The target is the bacterial transcriptional regulatory protein AfsQ1.

Target sequence: MSEKKILFVDDEVQILQMLEEAFKLYDYKVLTAESAESALEILAKESIMVMFLDLKLPGMSGIDLCRQIRKKNQIAVIHALTGYSNFFGLLECRSAGFDDFFIKPVGLKALFKAAESAFEKIERWKVFEYDLA

Starting binder sequence: NEEKKEKKEFKKEFKKIMKFLLKIIKKIRKKLEKGDVDDEEKKKIKKIIAILLIILYDEWTDYKKIEDEEENQ

Here is the predicted structure of the unmutated complex.
Amino acid sequence: MSEKKILFVDDEVQILQMLEEAFKLYDYKVLTAESAESALEILAKESIMVMFLDLKLPGMSGIDLCRQIRKKNQIAVIHALTGYSNFFGLLECRSAGFDDFFIKPVGLKALFKAAESAFEKIERWKVFEYDLA
Amino acid sequence: NEEKKEKKEFKKEFKKIMKFLLKIIKKIRKKLEKGDVDDEEKKKIKKIIAILLIILYDEWTDYKKIEDEEENQ
């Protein structure tokens, strides 16, 4: 049975716990990180192709985290989640390498839909990888 | 003032209730994984938990947006 792995990065433990419980019910393998640094440690050990990053993180921002991830992974589907927006938020997210951008509050149903769509996209891209090999 | 104190107390109780509900949901999910419940009943319980988590998550994030907007004003 193939397990679909998702990484959630958010500095609020209760948010991570709720997301973990919710996505585990739908047979996702869920990894969580409370900081960008912890997220990078997980990514060094795990192959994760679908991610949700809160932009407001202690220390390194979610923007900076996405830039770091993109140095080694151009394929992953990475979603930005932010508790606020300004007229520069979209441009920064796109330049950092985010695939999509959600302004909080974003409902849990919307996150399920985004994850489902991301995995469908990843499955399509695997066909290209085999063709290149 | 009185209104400010009531608002602060409501926020405190809201967080306590949401944390308690999450603990209960986690216990139920773990019990379902142990396999003591037949598959049809398990499916029904999972659906109820999913609905509760949607409500819990959405209410928590709505609460946080309001709290964040107050800090920025």

All structures and changes in binding described here are computed predictions, and none has been checked by measurement.

The first design makes K26E and I54L in the binder. Per the model, binding moves downward, so the starting sequence remains the template, the best design so far and the base for the next. Binder K26 rests against target E21, and glutamate there puts two negative charges side by side. L54 touches target L108 and K109 just as isoleucine does. Repulsion is the likelier cause, though the two substitutions are not tested separately.

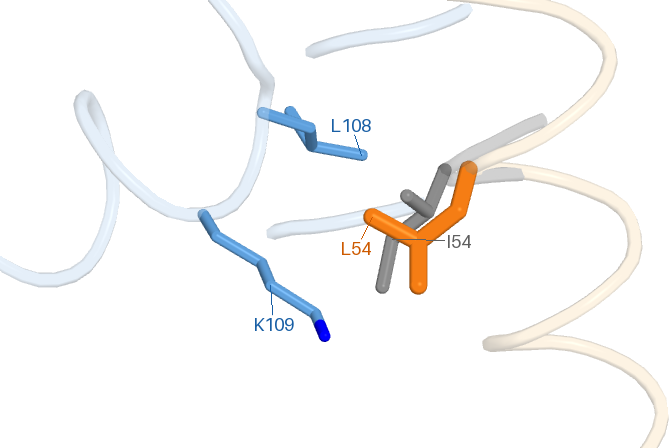
I54L beside target L108 and K109, with the old side chain in gray, the new one in orange and target residues in blue. Throughout, dashed lines are the polar contacts of just the one model drawn; only those that persist from model to model count as bonds in the text.

If K15Q, M18I, W60Y and D68E are made, binding is predicted to be better, and all four enter the template. On the binder's first helix, two positions with no steady contact now reach target Q14: Q15 through a backbone hydrogen bond and I18 through packing. On the second helix, Y60 gives up tryptophan's contact with target Q14 but keeps the hydrogen bond to E12 and the packing against I15 and M18. Binder position 68 stays free. The added first-helix contacts may explain the gain.

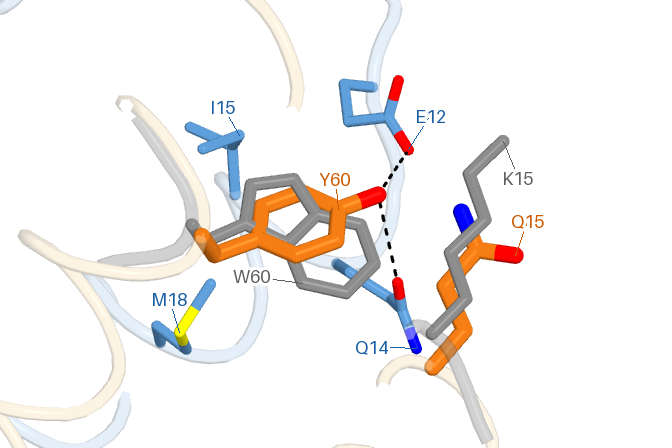
W60Y and K15Q with target E12, Q14, I15 and M18.

For K26E, R29Q, I49E and K64E, the computed verdict is unfavorable, and the template stands. Two salt bridges disappear, from binder R29 to target E21 and from binder K64 to target E12, where E64 now places a like charge. Binder E26 loses touch with the target, and E49 only grazes the target L25 that isoleucine packs against. Adding acids near acidic and nonpolar target residues plausibly accounts for the loss.

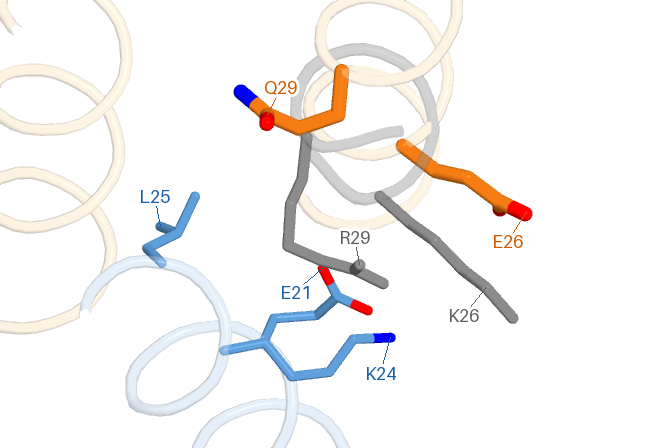
R29Q and K26E with target E21, K24 and L25.

In the modelled complex, the design with L22F, K46E, I49T and Y60H binds far less favorably than the template and is dropped. The smaller, more polar T49 withdraws from target L25, and binder Q15 loses its hydrogen bond to target Q14. Yet F22 adds contact with target E21, E46 lies against target L25, and H60 still hydrogen bonds to target E12. The contacts do not readily explain so large a loss.

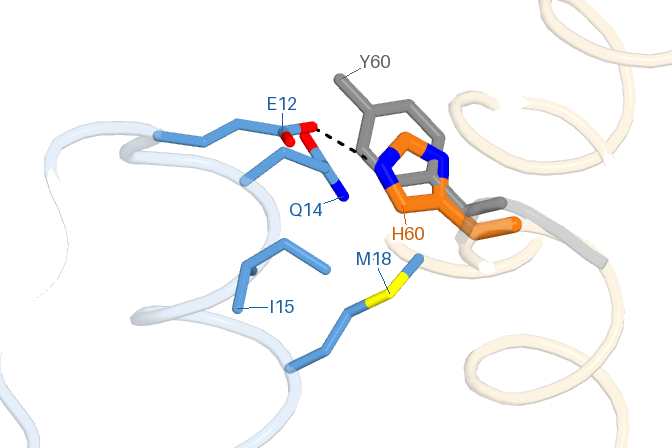
Y60H with target E12, Q14, I15 and M18.

The predicted outcome of L53I with Y57F is a less stable complex, so the template is unchanged. Binder position 53 still meets target E21 and A22, and the ring at 57 still sits among target I15, M18, L19, L108 and L111. A side-chain branch moves and a hydroxyl is removed, but the contacts give no reason for the decline.

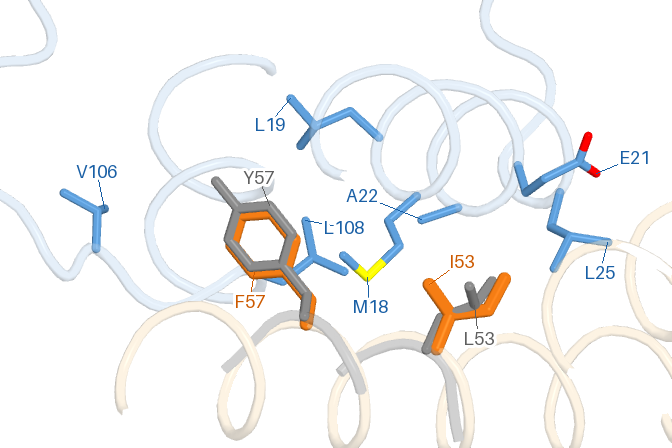
Y57F and L53I with target M18, L19, E21, A22 and L108.

After Y57W, D62Q and K64L, modelled binding moves upward, and this design becomes the template. The larger W57 keeps its hydrophobic neighbors, reaches target G107 and hydrogen bonds to the backbone of target V106. Q62 settles against target P105. L64 trades the salt bridge with target E12 for packing against E12 and I15. Elsewhere, binder Q15 and E68 gain hydrogen bonds to target Q14 and S85, while binder D58 loses its bond to the target L108 backbone. Broader packing may help outweigh the lost interactions.

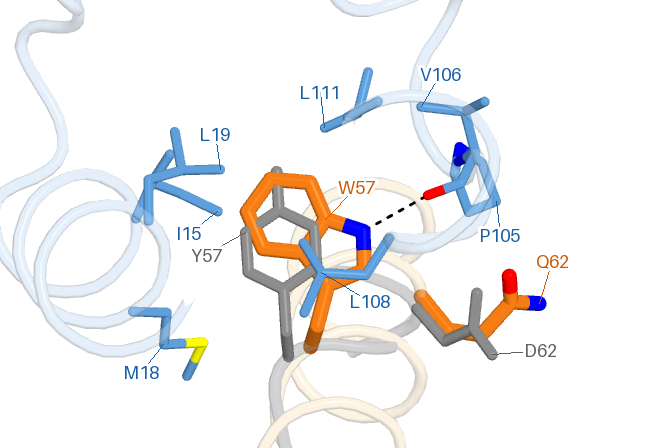
Y57W and D62Q with target I15, M18, L19, P105, V106, L108 and L111.

With K19H and L22S, binding is expected to be far poorer, and neither is kept. Binder K19 only brushes target Q14, whereas L22 packs against target M18. Neither replacement holds a steady contact, and neighboring binder residues let go too: Q15 and I18 from target Q14, and I25 from target E21. Exchanging leucine for a small polar serine probably loosens the first helix's hold, although K19H may contribute.

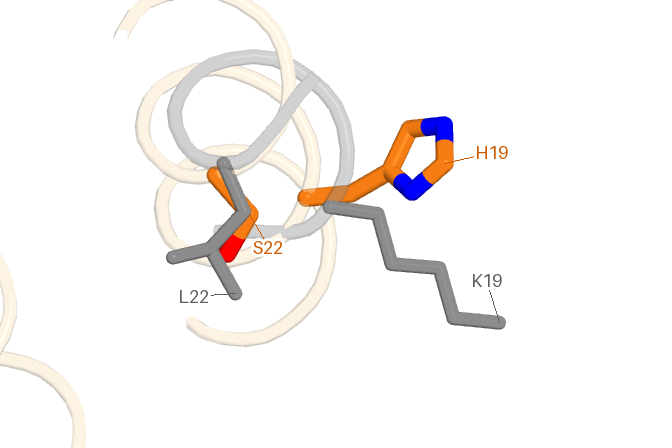
L22S and K19H, with the old binder overlaid on the new pose and no target residue near enough to draw.

For I49Y, D58Q, Q62M and E68S, the predicted verdict is strongly unfavorable, and the template stays. Y49 keeps contact with target L25 and adds hydrogen bonds to target E21. However, binder positions 58, 62 and 68 part from target G107, P105 and S85, respectively, and binder A50 and I54 lose target Y26 and L108. One reading is that the second helix sits differently, at a cost the new hydrogen bonds cannot repay.

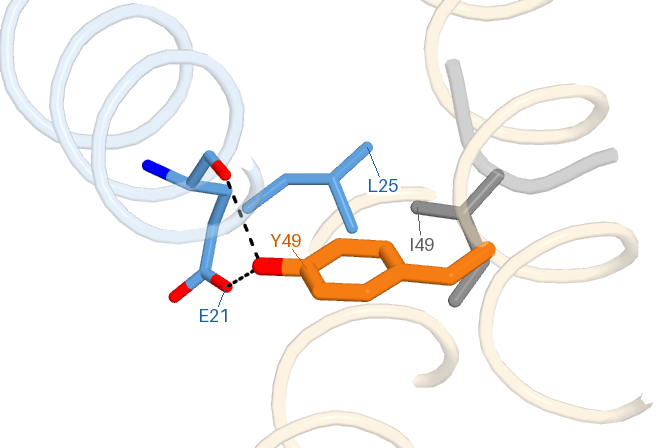
I49Y with target E21 and L25.

In the computed complex, the design with W57F and T61S binds more favorably than the template and replaces it. F57 gives up the hydrogen bond to target V106 and the contact with G107, but retains target I15, M18, L19, L108 and L111. S61 only skims the target, where threonine packs against target K104 and P105. Binder Q15 and L22 gain packing against target Q14 and E21. These contacts do not clearly explain the gain. Since phenylalanine also appears in the unsuccessful pairing with L53I, its value may depend on its neighbors.

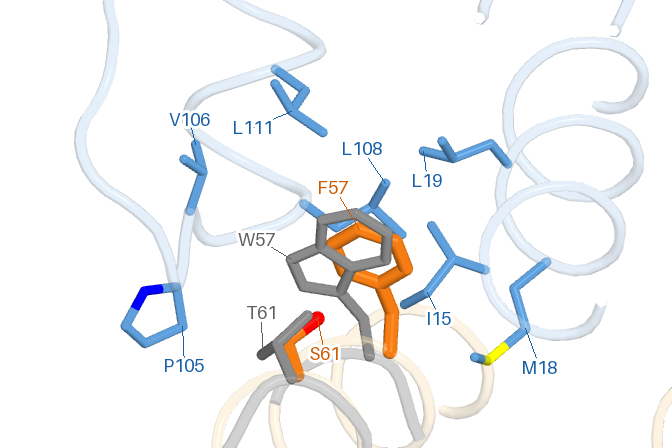
W57F and T61S with target I15, M18, L19, P105, V106, L108 and L111.

The predicted outcome of K46A with L56G is a greatly destabilized complex, so both are discarded. Binder K46 packs against target L25 and binder L56 against target M18, and the shortened residues hardly reach either partner. Glycine also tends to destabilize helices, so lost packing and a less steady second helix could both contribute.

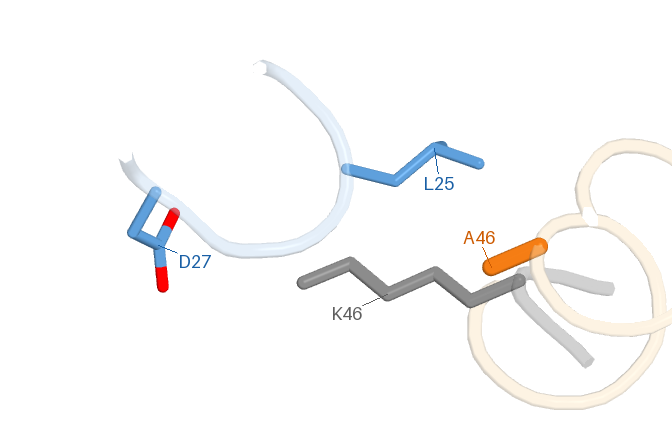
K46A with target L25 and D27.

Per the model, binding after L53I and K65Y moves neither clearly up nor down, and the template is retained. I53 adds target M18 to its contacts with target E21 and A22. Y65 extends from target P105 onto Y84 and K104. Touching more residues does not by itself improve the prediction.

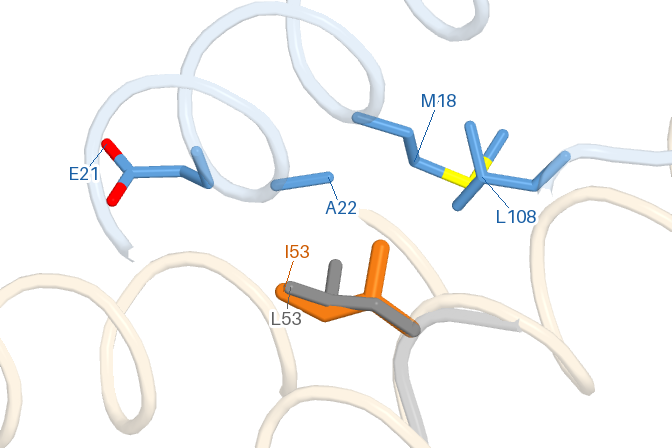
L53I with target M18, E21, A22 and L108.

If I18T, L56K, Y60N and K65M are made, predicted binding is far poorer, and the design is set aside. The binder cannot be placed reliably, so its new contacts are unknown. In the template, binder I18, L56 and Y60 all touch target M18, Y60 hydrogen bonds to target E12, and K65 rests on target P105. Putting polar or charged groups around the target's methionine probably dismantles a hydrophobic cluster.

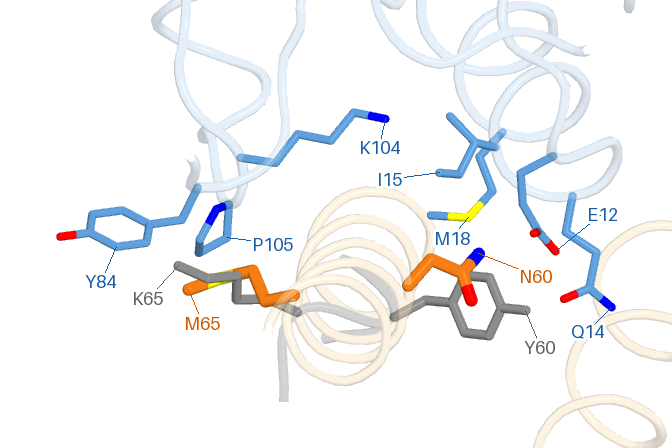
Y60N and K65M with target E12, Q14, I15, M18, Y84, K104 and P105.

For F20Y, I49L and L53I, the computed verdict is about neutral, and none is carried forward. Binder position 20 has no steady contact in either form. L49 keeps target L25, I53 again adds target M18, and binder K46 gains a salt bridge to target D27. Positions 49 and 53 appear to tolerate aliphatic side chains of similar size in this template.

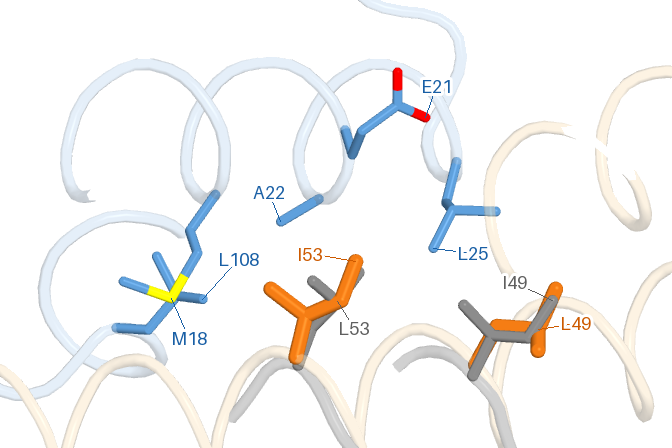
L53I and I49L with target M18, E21, A22, L25 and L108.

In the modelled complex, the design with A50V, L53I and Y63L binds about as favorably as the template, which stays. V50 reaches beyond target Y26 to L25 and F112, and I53 adds target M18 and L108. Binder position 63 remains off the interface, while binder L56 loses target M18. The packing may simply be redistributed.

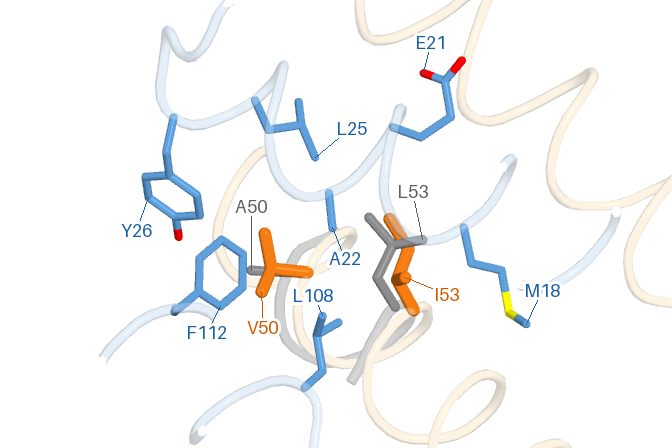
L53I and A50V with target M18, E21, A22, L25, Y26, L108 and F112.

Together, L22D, L53I and F57E are predicted to destabilize the complex severely, and the template is kept. The model finds no dependable way to seat this binder, so only the old contacts offer a guide. Binder L22 lies against target Q17, M18 and E21, and F57 sits among the nonpolar target residues I15, M18, L19, L108 and L111. Burying a charge in such a pocket is costly, and D22 could also repel target E21. Because L53I appears in several neutral designs on this template, the two acids are the likelier cause.

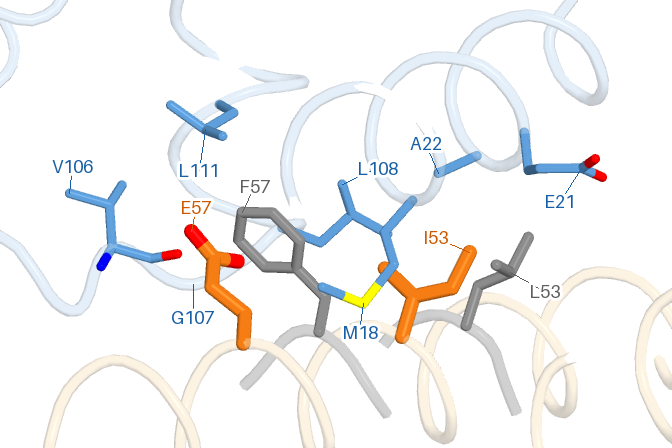
F57E and L53I with target M18, E21, A22, V106, G107, L108 and L111.

After A50V and K65Y, modelled binding stays roughly level with the template, and they are not adopted. Here V50 touches only target Y26, as alanine does, and Y65 adds target K104 to P105. Binder N72 gains a hydrogen bond to target S85, while binder K46 loses target L25. Both substituted positions seem to accept extra bulk without clear benefit.

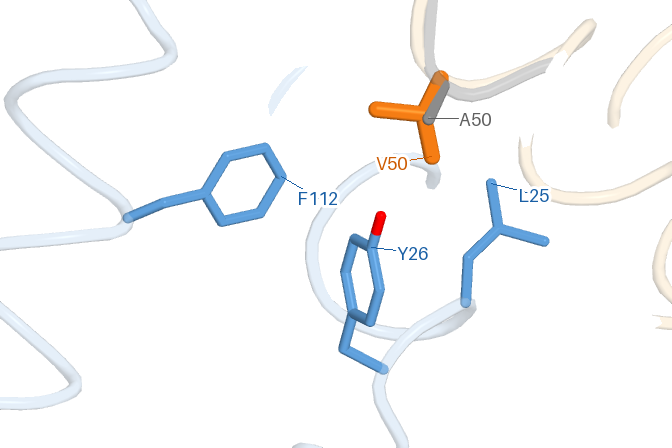
A50V with target L25, Y26 and F112.

If K44E, I51D, D58A and E70A are made, binding is expected to be comparable, and the template is unchanged. Binder positions 44, 51 and 70 have no lasting contact with the target before or after, which probably explains why the new acids are tolerated. A58 gives up aspartate's hydrogen bond to the backbone of target L108, while binder K11 gains a salt bridge to target E12. The lost bond may matter little, or the new bridge may offset it.

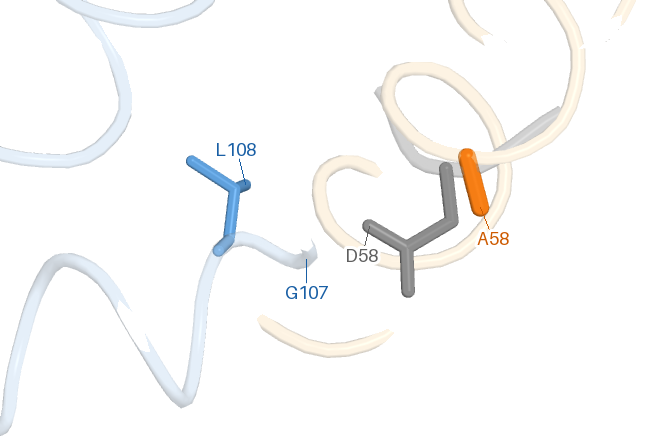
D58A with target G107 and L108.

The best design overall is the template formed by W57F and T61S. Relative to the start, it carries K15Q, M18I, Y57F, W60Y, T61S, D62Q, K64L and D68E. It is predicted to bind far better than the starting binder, and its interface is modelled with confidence.

Final binder sequence: NEEKKEKKEFKKEFQKIIKFLLKIIKKIRKKLEKGDVDDEEKKKIKKIIAILLIILFDEYSQYLKIEEEEENQ

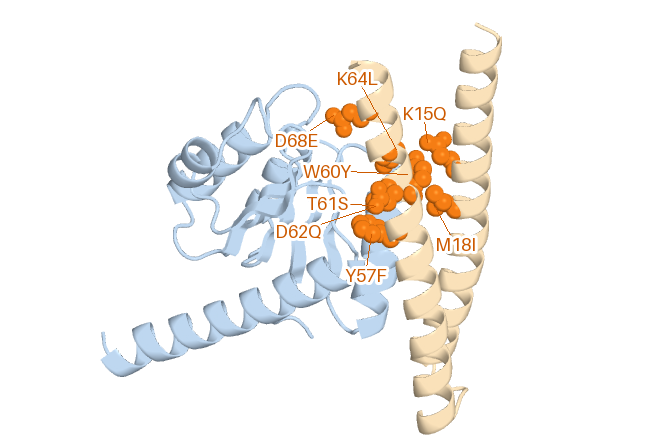
The whole final complex, with the target in pale blue, the binder in pale orange and the side chains that differ from the start as orange spheres.

The predictions favor a binder that covers the nonpolar surface around target M18, though each positional preference is an inference from substitutions made in groups. At the center, binder position 57 suits an aromatic ring among target I15, M18, L19, L108 and L111. Hydrophobic side chains at binder 18, 22 and 56 surround the same methionine, along with a tyrosine at 60 that also hydrogen bonds to target E12. Aliphatic residues at binder 49, 50, 53 and 54 extend the packing over target A22, L25, Y26 and L108.

At the rim, the predictions favor basic residues at binder 26 and 29 beside target E21, glutamines at 15 and 62 against target Q14 and P105, and leucine at 64 against target E12 and I15. They disfavor acids facing target E12 or E21, charged or small polar residues in the hydrophobic center, and glycine at binder 56. Extra bulk at binder 50 or 65 brings no clear predicted gain, and preserving the central packing appears to matter more than adding contacts around it.